# A nanobody interface on a putative quinol monooxygenase

The target is a putative quinol monooxygenase from Uliginosibacterium paludis, possibly just one domain of it. Its site combines helices and strands, with hydrophobic side chains, exposed backbone and several charges. The binder is a 125-residue nanobody, numbered sequentially rather than by an antibody scheme. All structures and binding outcomes here are predictions from modelling, not measurements.

Target sequence: MRPERELSSGGVPRRSQLPHCRLLQSKRNGNVMEAIHLLVLIETQPGKRAIQIEAFEALRPLVLAEPGCIQYELFSDDEDENRFILVEKWASREALVAHGKTAHMVAAVARNPGFRAKPASVIRMSPVGN

Starting nanobody: QVQLVESGGGSVQAGGSLRLSCVASGDTFDLNTLGWFRQAPGKEREGVAALHKPVGITYYADSVKGRFTVSLDNAKNTVYLQMNSLKPEDTALYYCAASDFSHYLTLSRSWYDYWGQGTQVTVSA

This is the structural model for those sequences.
Amino acid sequence: MRPERELSSGGVPRRSQLPHCRLLQSKRNGNVMEAIHLLVLIETQPGKRAIQIEAFEALRPLVLAEPGCIQYELFSDDEDENRFILVEKWASREALVAHGKTAHMVAAVARNPGFRAKPASVIRMSPVGN
Amino acid sequence: QVQLVESGGGSVQAGGSLRLSCVASGDTFDLNTLGWFRQAPGKEREGVAALHKPVGITYYADSVKGRFTVSLDNAKNTVYLQMNSLKPEDTALYYCAASDFSHYLTLSRSWYDYWGQGTQVTVSA
């Protein structure tokens, strides 16, 4: 049975079977409407693990209060005490841009080299399903 | 609405120096992470140097530490890559890159949304 063949003769041609997809693109600039997902790989200097955790615990409440922050969670790598994975989700590109300009993030960027072994690796990612 | 234009590439013998320039134009107010990348024939594009504009900190790939220096002239919206003690393995197409996102200093390519067309650097043995 084909849903697109329900139209009677003389009727308007059937639209796409996925009208929900059209709503998700209601603003042609998808960056305004689409969430941004980040996977951030962090490595601390030897002996500096606790400083990373303390910095994150101080930072997280401020970040979660920002407009458009959906997820901000730090995980430890079970195979390496000095490695962490930060998972972030932002409601829009604009929210992520504003996040970087906050006083608490500017301060964090300045402090991070004191306890991190190297700059974070950042992977931008997309959900495959939901 | 952001353009990045590199210049200063060329041919040089091993041990020589070059300075690359990247002029940024357009809506540059919020370009806060600046980087240099390179791509040799048959290889993936790799990060070489990055600069965090608001804090002024820099980071370099291990292969270029001590030889390359990234710097910024804010008045000219120009980022530089000073390349000293050049080696044949530095031969590549060099790209300037920039990001509106300002809270990671990183050599991760996916952080950067704005890219120049590249300038060729060739280092002969």

Each mutant is built on, and compared with, the template, the best design so far. Mutated positions belong to the binder, and the residues they touch belong to the target.

## CDR3 against the strands and helices

The first mutant changes Y to M at position 104 and D to Y at 113. Y104 packs against target V40, A120 and V122 and hydrogen-bonds to E88, while D113 forms salt bridges with R93 and R124. Predicted affinity is lower. Methionine keeps only V40 and V122, and tyrosine still touches both arginines, hydrogen-bonding to R124, but carries no charge. Losing either the E88 bond or the salt bridges could be responsible.

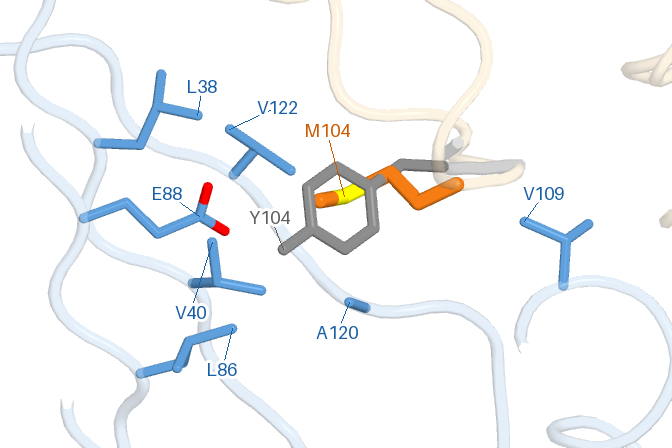
Y to M at 104 near target V40, E88 and V122, with the old side chain gray, the new orange and target residues blue. These views use one predicted model apiece and draw its polar contacts as dashes; only those that persist from model to model count as bonds in the text.

Next comes H to F at position 103, where histidine lies against target L96, H99, G100 and M105. The modelled interaction gets weaker. Phenylalanine touches the same residues, so contacts alone offer no explanation; the spot may prefer a polar group.

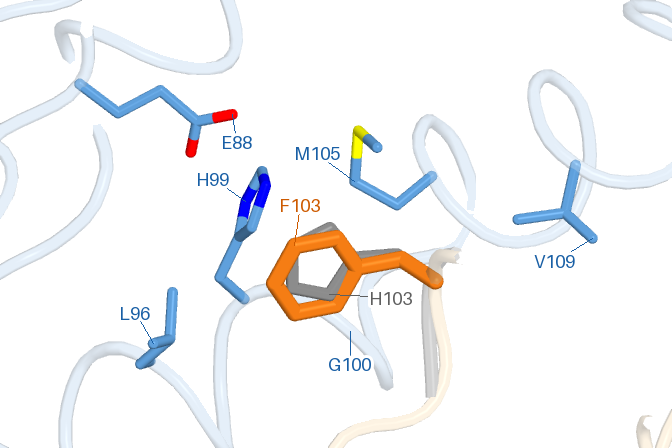
H to F at 103, with target L96, H99, G100 and M105.

W to Y at position 111 replaces a ring resting on target V122. This mutant is a better predicted binder and becomes the template. Tyrosine keeps that contact, while binder H103 leaves G100 and M105. The smaller ring may fit more easily, though the contacts show no clear gain.

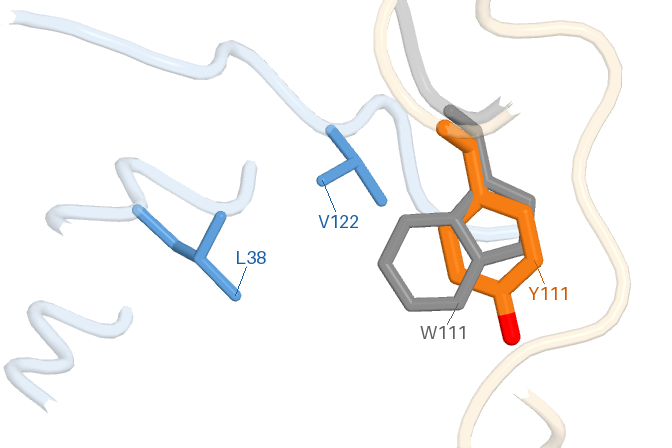
W to Y at 111, with target L38 and V122.

D to G at position 100 is paired with F to W at 101. D100 forms a salt bridge with target R93, and F101 covers R93, L96 and V97. Predicted affinity is much lower. Glycine only grazes V97, tryptophan trades V97 for L38 and R124, and the pose shifts, breaking binder S102's hydrogen bond to the G100 backbone. Lost charge and added bulk are both plausible causes.

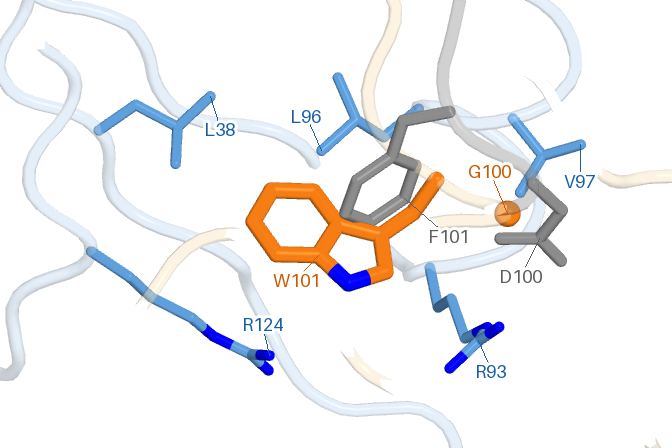
D to G at 100 and F to W at 101, with target R93, L96 and V97.

Another mutant changes Y to A at position 104, S to R at 110 and Y to T at 111. Y104 spans target V40, E88, A120 and V122, S110 hydrogen-bonds to the V122 and R124 backbone, and Y111 rests on V122. The modelled interaction gets far weaker. Alanine has no lasting contact, and arginine and threonine only brush the strand. Together they probably loosen the loop's hold there.

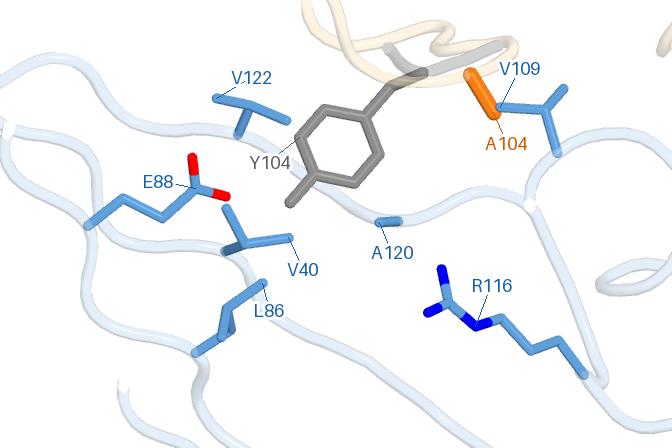
Y to A at 104, with target V40, E88 and V122.

## CDR2 and the helical face

I to V at position 57 shortens a side chain that just reaches target V109 and P113. The result is a much poorer predicted binder. Valine skims the same pair plus A110, which does not explain so large a change.

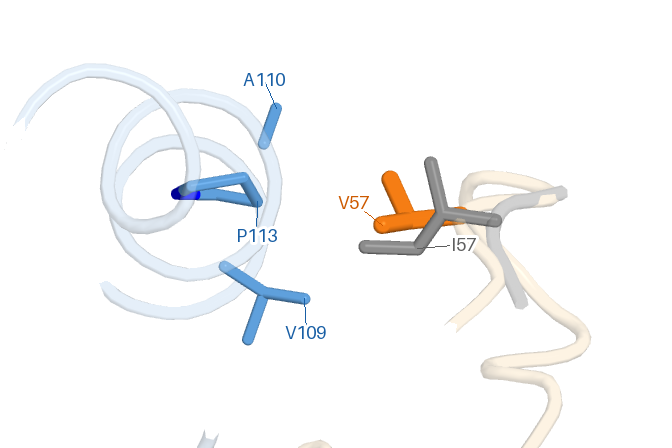
I to V at 57, with target V109, A110 and P113.

H to K at position 52 comes with V to F at 55 and S to E at 102. H52 meets target V109, V55 meets V109 and A110, and S102 hydrogen-bonds to the G100 backbone. Predicted affinity is far lower. Glutamate trades that bond for a salt bridge with K101, but lysine hardly reaches V109 and phenylalanine finds no stable partner. Lost hydrophobic packing may outweigh the new charge pair.

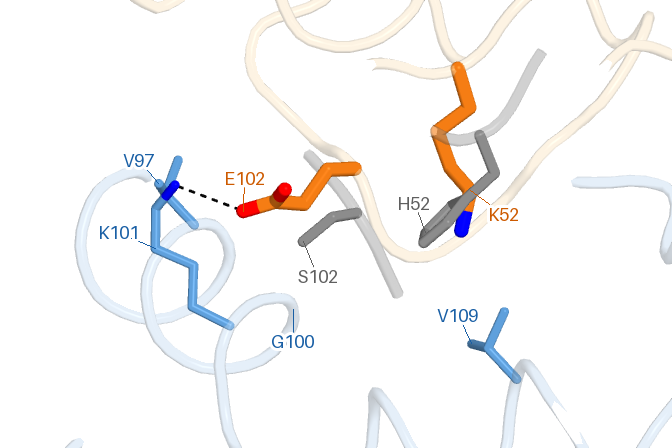
H to K at 52 and S to E at 102, with target G100, K101 and V109.

## The middle of CDR3 and its neighbours

Here the mutations are H to S at position 103 and L to F at 105. H103 contacts target L96 and H99, and L105 grazes P119 and A120. Predicted affinity is about the same, so the template stays. Serine keeps only H99, and phenylalanine remains loosely placed, suggesting that a ring at 103 is dispensable.

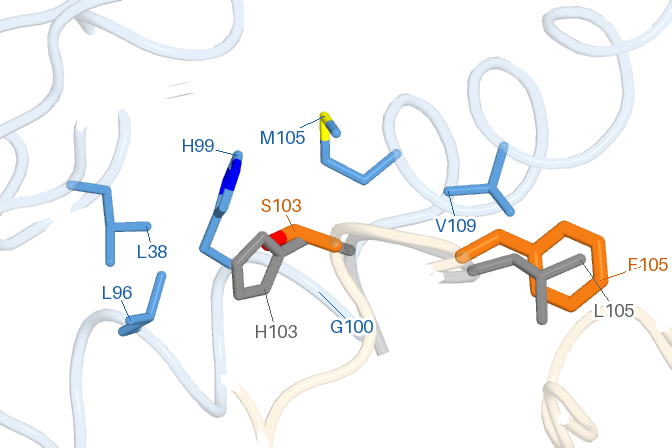
H to S at 103 and L to F at 105, with target L96, H99 and V109.

F to Y at position 101 and S to L at 102 alter the ring on target R93, L96 and V97 and the serine bonded to G100. This is a poorer predicted binder. Tyrosine gains a hydrogen bond to R124 but leaves V97, and leucine packs against L38 and V122. Lacking a hydroxyl, leucine gives up the G100 bond, which may contribute.

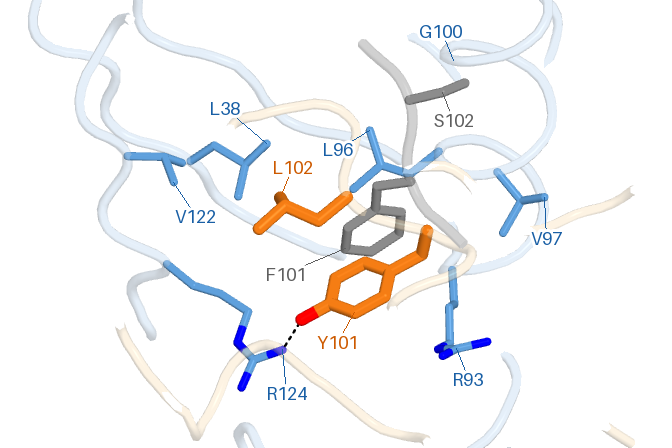
F to Y at 101 and S to L at 102, with target L38, V97 and G100.

The next mutant combines V to A at position 55, Y to H at 104 and L to F at 105. V55 touches target V109 and A110, Y104 touches V40, E88, A120 and V122, and L105 skims P119 and A120. The modelled interaction gets stronger, and all three mutations enter the template.

Alanine keeps both partners, histidine retains V40, V122 and the E88 hydrogen bond, and F105 bonds to A120 backbone to backbone. Binder P54 now packs against V106, and I57 against V109 and P113, although S110 releases the strand. Smaller side chains may let the loops settle closer, but no single mutation can be credited.

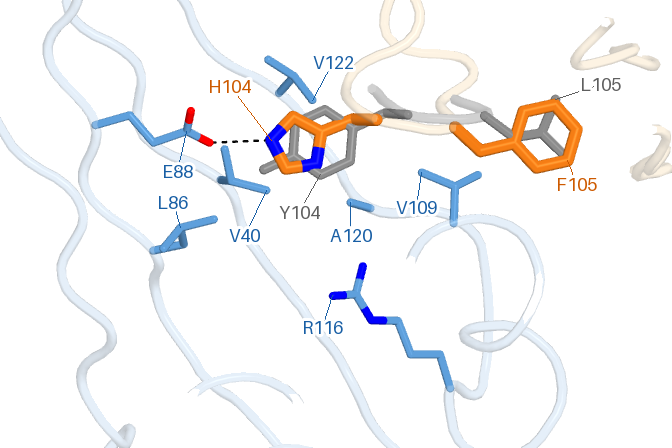
Y to H at 104 and L to F at 105, with target V40, E88, A120 and V122.

F to V at position 101 accompanies S to F at 108. F101 covers target R93, L96 and V97, while S108 packs against V122 and hydrogen-bonds to its backbone. Predicted affinity is much lower. Valine reaches only L96, and phenylalanine lies along S121, V122 and I123 without the bond. The extra packing apparently cannot offset these losses.

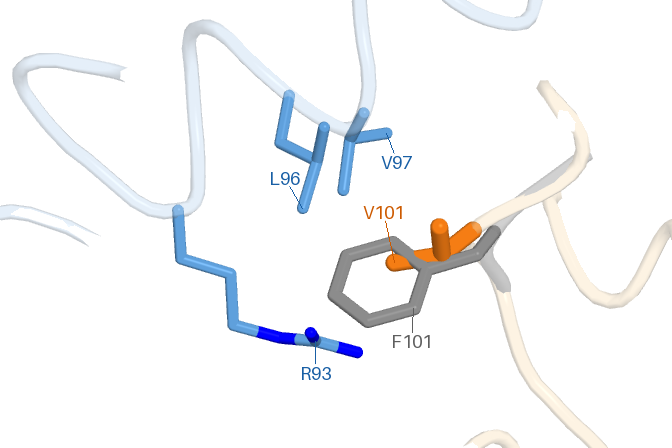
F to V at 101, with target R93, L96 and V97.

P to A at position 54 is joined by H to S at 103. P54 touches target V106, and H103 touches L96 and H99. Predicted affinity is higher, making this the new template. Alanine keeps V106 and serine keeps H99. Elsewhere, binder F101 and D113 gain contacts with R124, and S110 regains its bond to V122. The loops may be reseating; since serine at 103 earlier came with no gain, its setting probably matters.

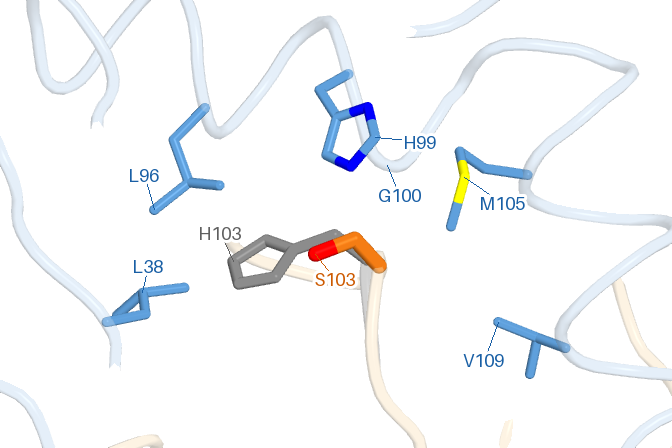
H to S at 103, with target L96, H99 and M105.

F to Y at position 105 adds a hydroxyl to the residue whose backbone bonds to target A120. The modelled interaction is essentially unchanged, and phenylalanine stays. Tyrosine keeps the bond and packs against N112, P113, R116, K118 and P119, while binder I57 loses V109. More contacts need not mean higher predicted affinity.

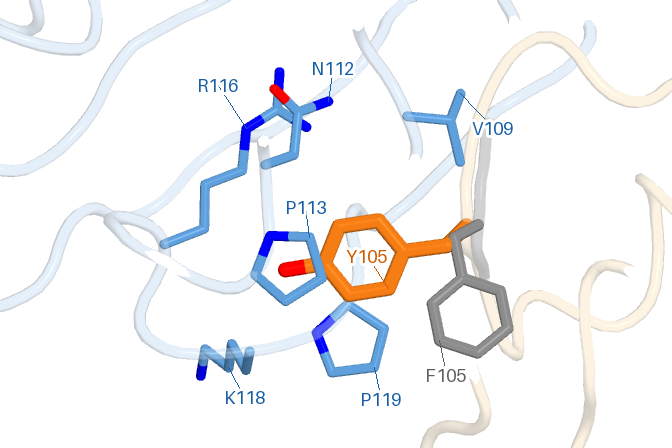
F to Y at 105, with target N112, P113, R116 and P119.

## The flanks of the interface

I to Y at position 57 comes with S to V at 108. I57 sits on target V109 and P113, and S108 bonds to the V122 backbone. The pair makes a far poorer predicted binder. Tyrosine packs against A110 and P113 and hydrogen-bonds to the A110 backbone, but leaves V109. Valine touches only S121, and binder S110 also loses its V122 bond, so a loosened strand contact is one likely factor.

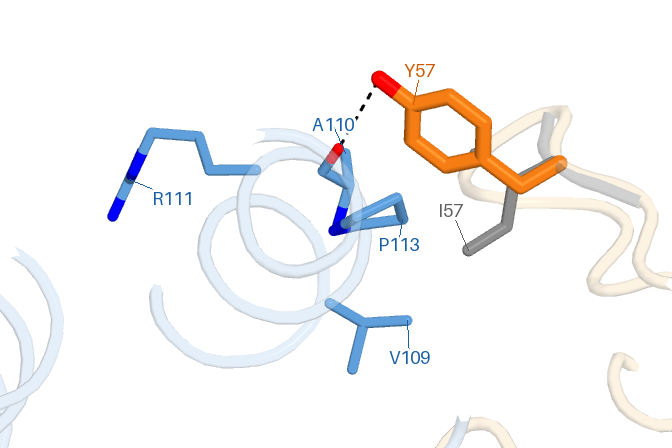
I to Y at 57, with target V109, A110 and P113.

D to P at position 100 and S to N at 103 replace a salt bridge with target R93 and a contact with H99. Predicted affinity holds about level, and neither mutation is kept. Proline packs against R93, while asparagine keeps H99 and hydrogen-bonds to E88. These contacts may compensate for the missing salt bridge.

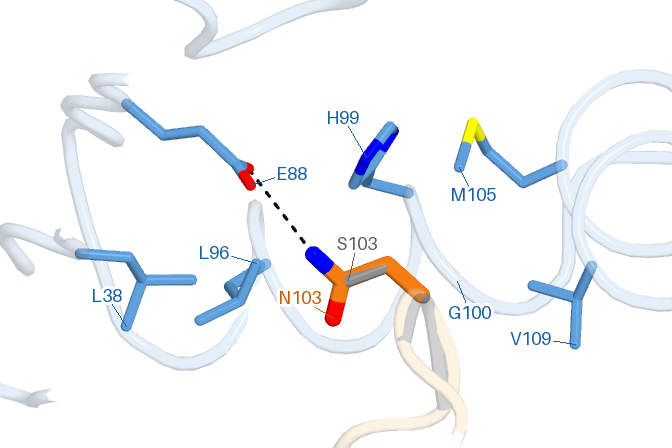
S to N at 103, with target E88 and H99.

A to E at position 55 puts a charge where alanine meets target V109 and A110. The modelled interaction gets weaker. Glutamate touches V106 instead, and binder H52, A54 and I57 each lose a helix contact. A long, charged side chain probably fits this hydrophobic patch poorly.

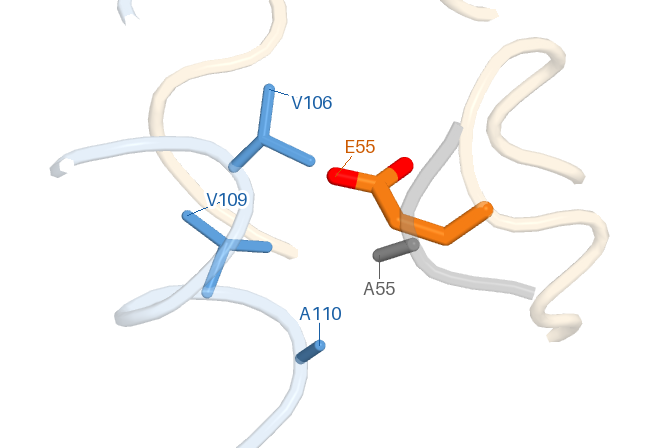
A to E at 55, with target V106, V109 and A110.

T to R at position 106 is combined with S to A at 108 and D to K at 113. T106 and S108 hydrogen-bond to the target backbone at A120 and V122, respectively, and D113 pairs with R93 and R124. Predicted affinity is far lower. The model cannot place this mutant reliably, so its contacts are unknown. Removing two hydroxyls and putting a positive charge near arginines could both contribute.

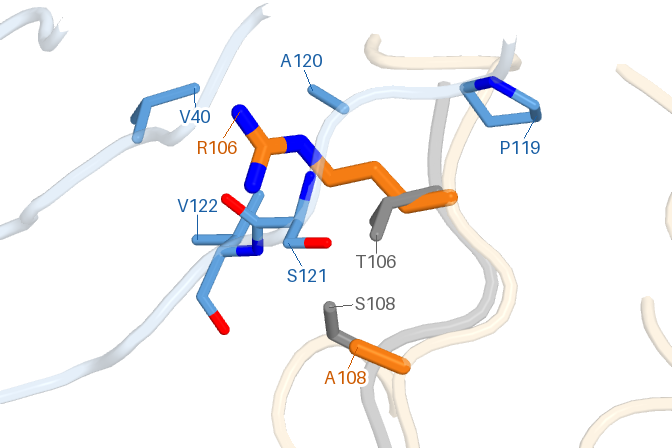
T to R at 106 and S to A at 108, laid onto the template's pose, with target A120, S121 and V122.

## The whole interface

The best design carries A54, A55, S103, H104, F105 and Y111. It is a far better predicted binder than the start, with a confidently modelled interface.

Final nanobody: QVQLVESGGGSVQAGGSLRLSCVASGDTFDLNTLGWFRQAPGKEREGVAALHKAAGITYYADSVKGRFTVSLDNAKNTVYLQMNSLKPEDTALYYCAASDFSSHFTLSRSYYDYWGQGTQVTVSA

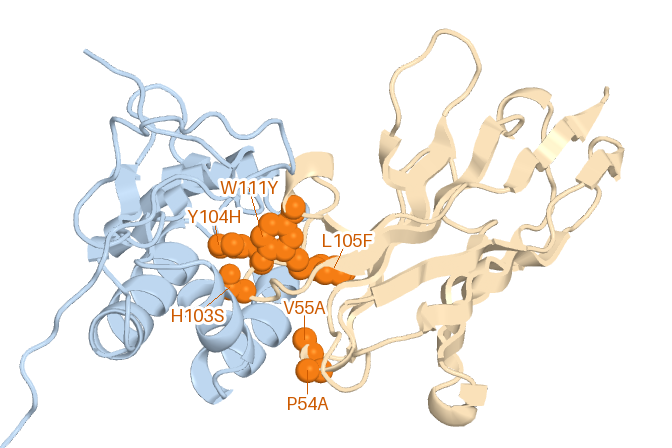
The final complex, with target pale blue, binder pale orange and changed side chains as orange spheres.

Along the target's strands, the predictions favor hydroxyls at binder positions 106, 108 and 110 for backbone hydrogen bonds, tyrosine at 111 over V122, and a polar ring at 104 that covers V40 and V122 while bonding to E88. Against the helices, they favor phenylalanine at 101, serine at 102, a small polar residue at 103, alanines at 54 and 55, and isoleucine at 57. Aspartates at 100 and 113 complement target R93 and R124, though the one at 100 may be replaceable.

The predictions argue against glutamate at 55, valine at 57 and phenylalanine at 103, each tested alone. Less certainly, because they come from combined mutations, they also discourage bulk at 55, a positive charge at 113, and trading hydrogen bonds to the target's backbone for hydrophobic packing.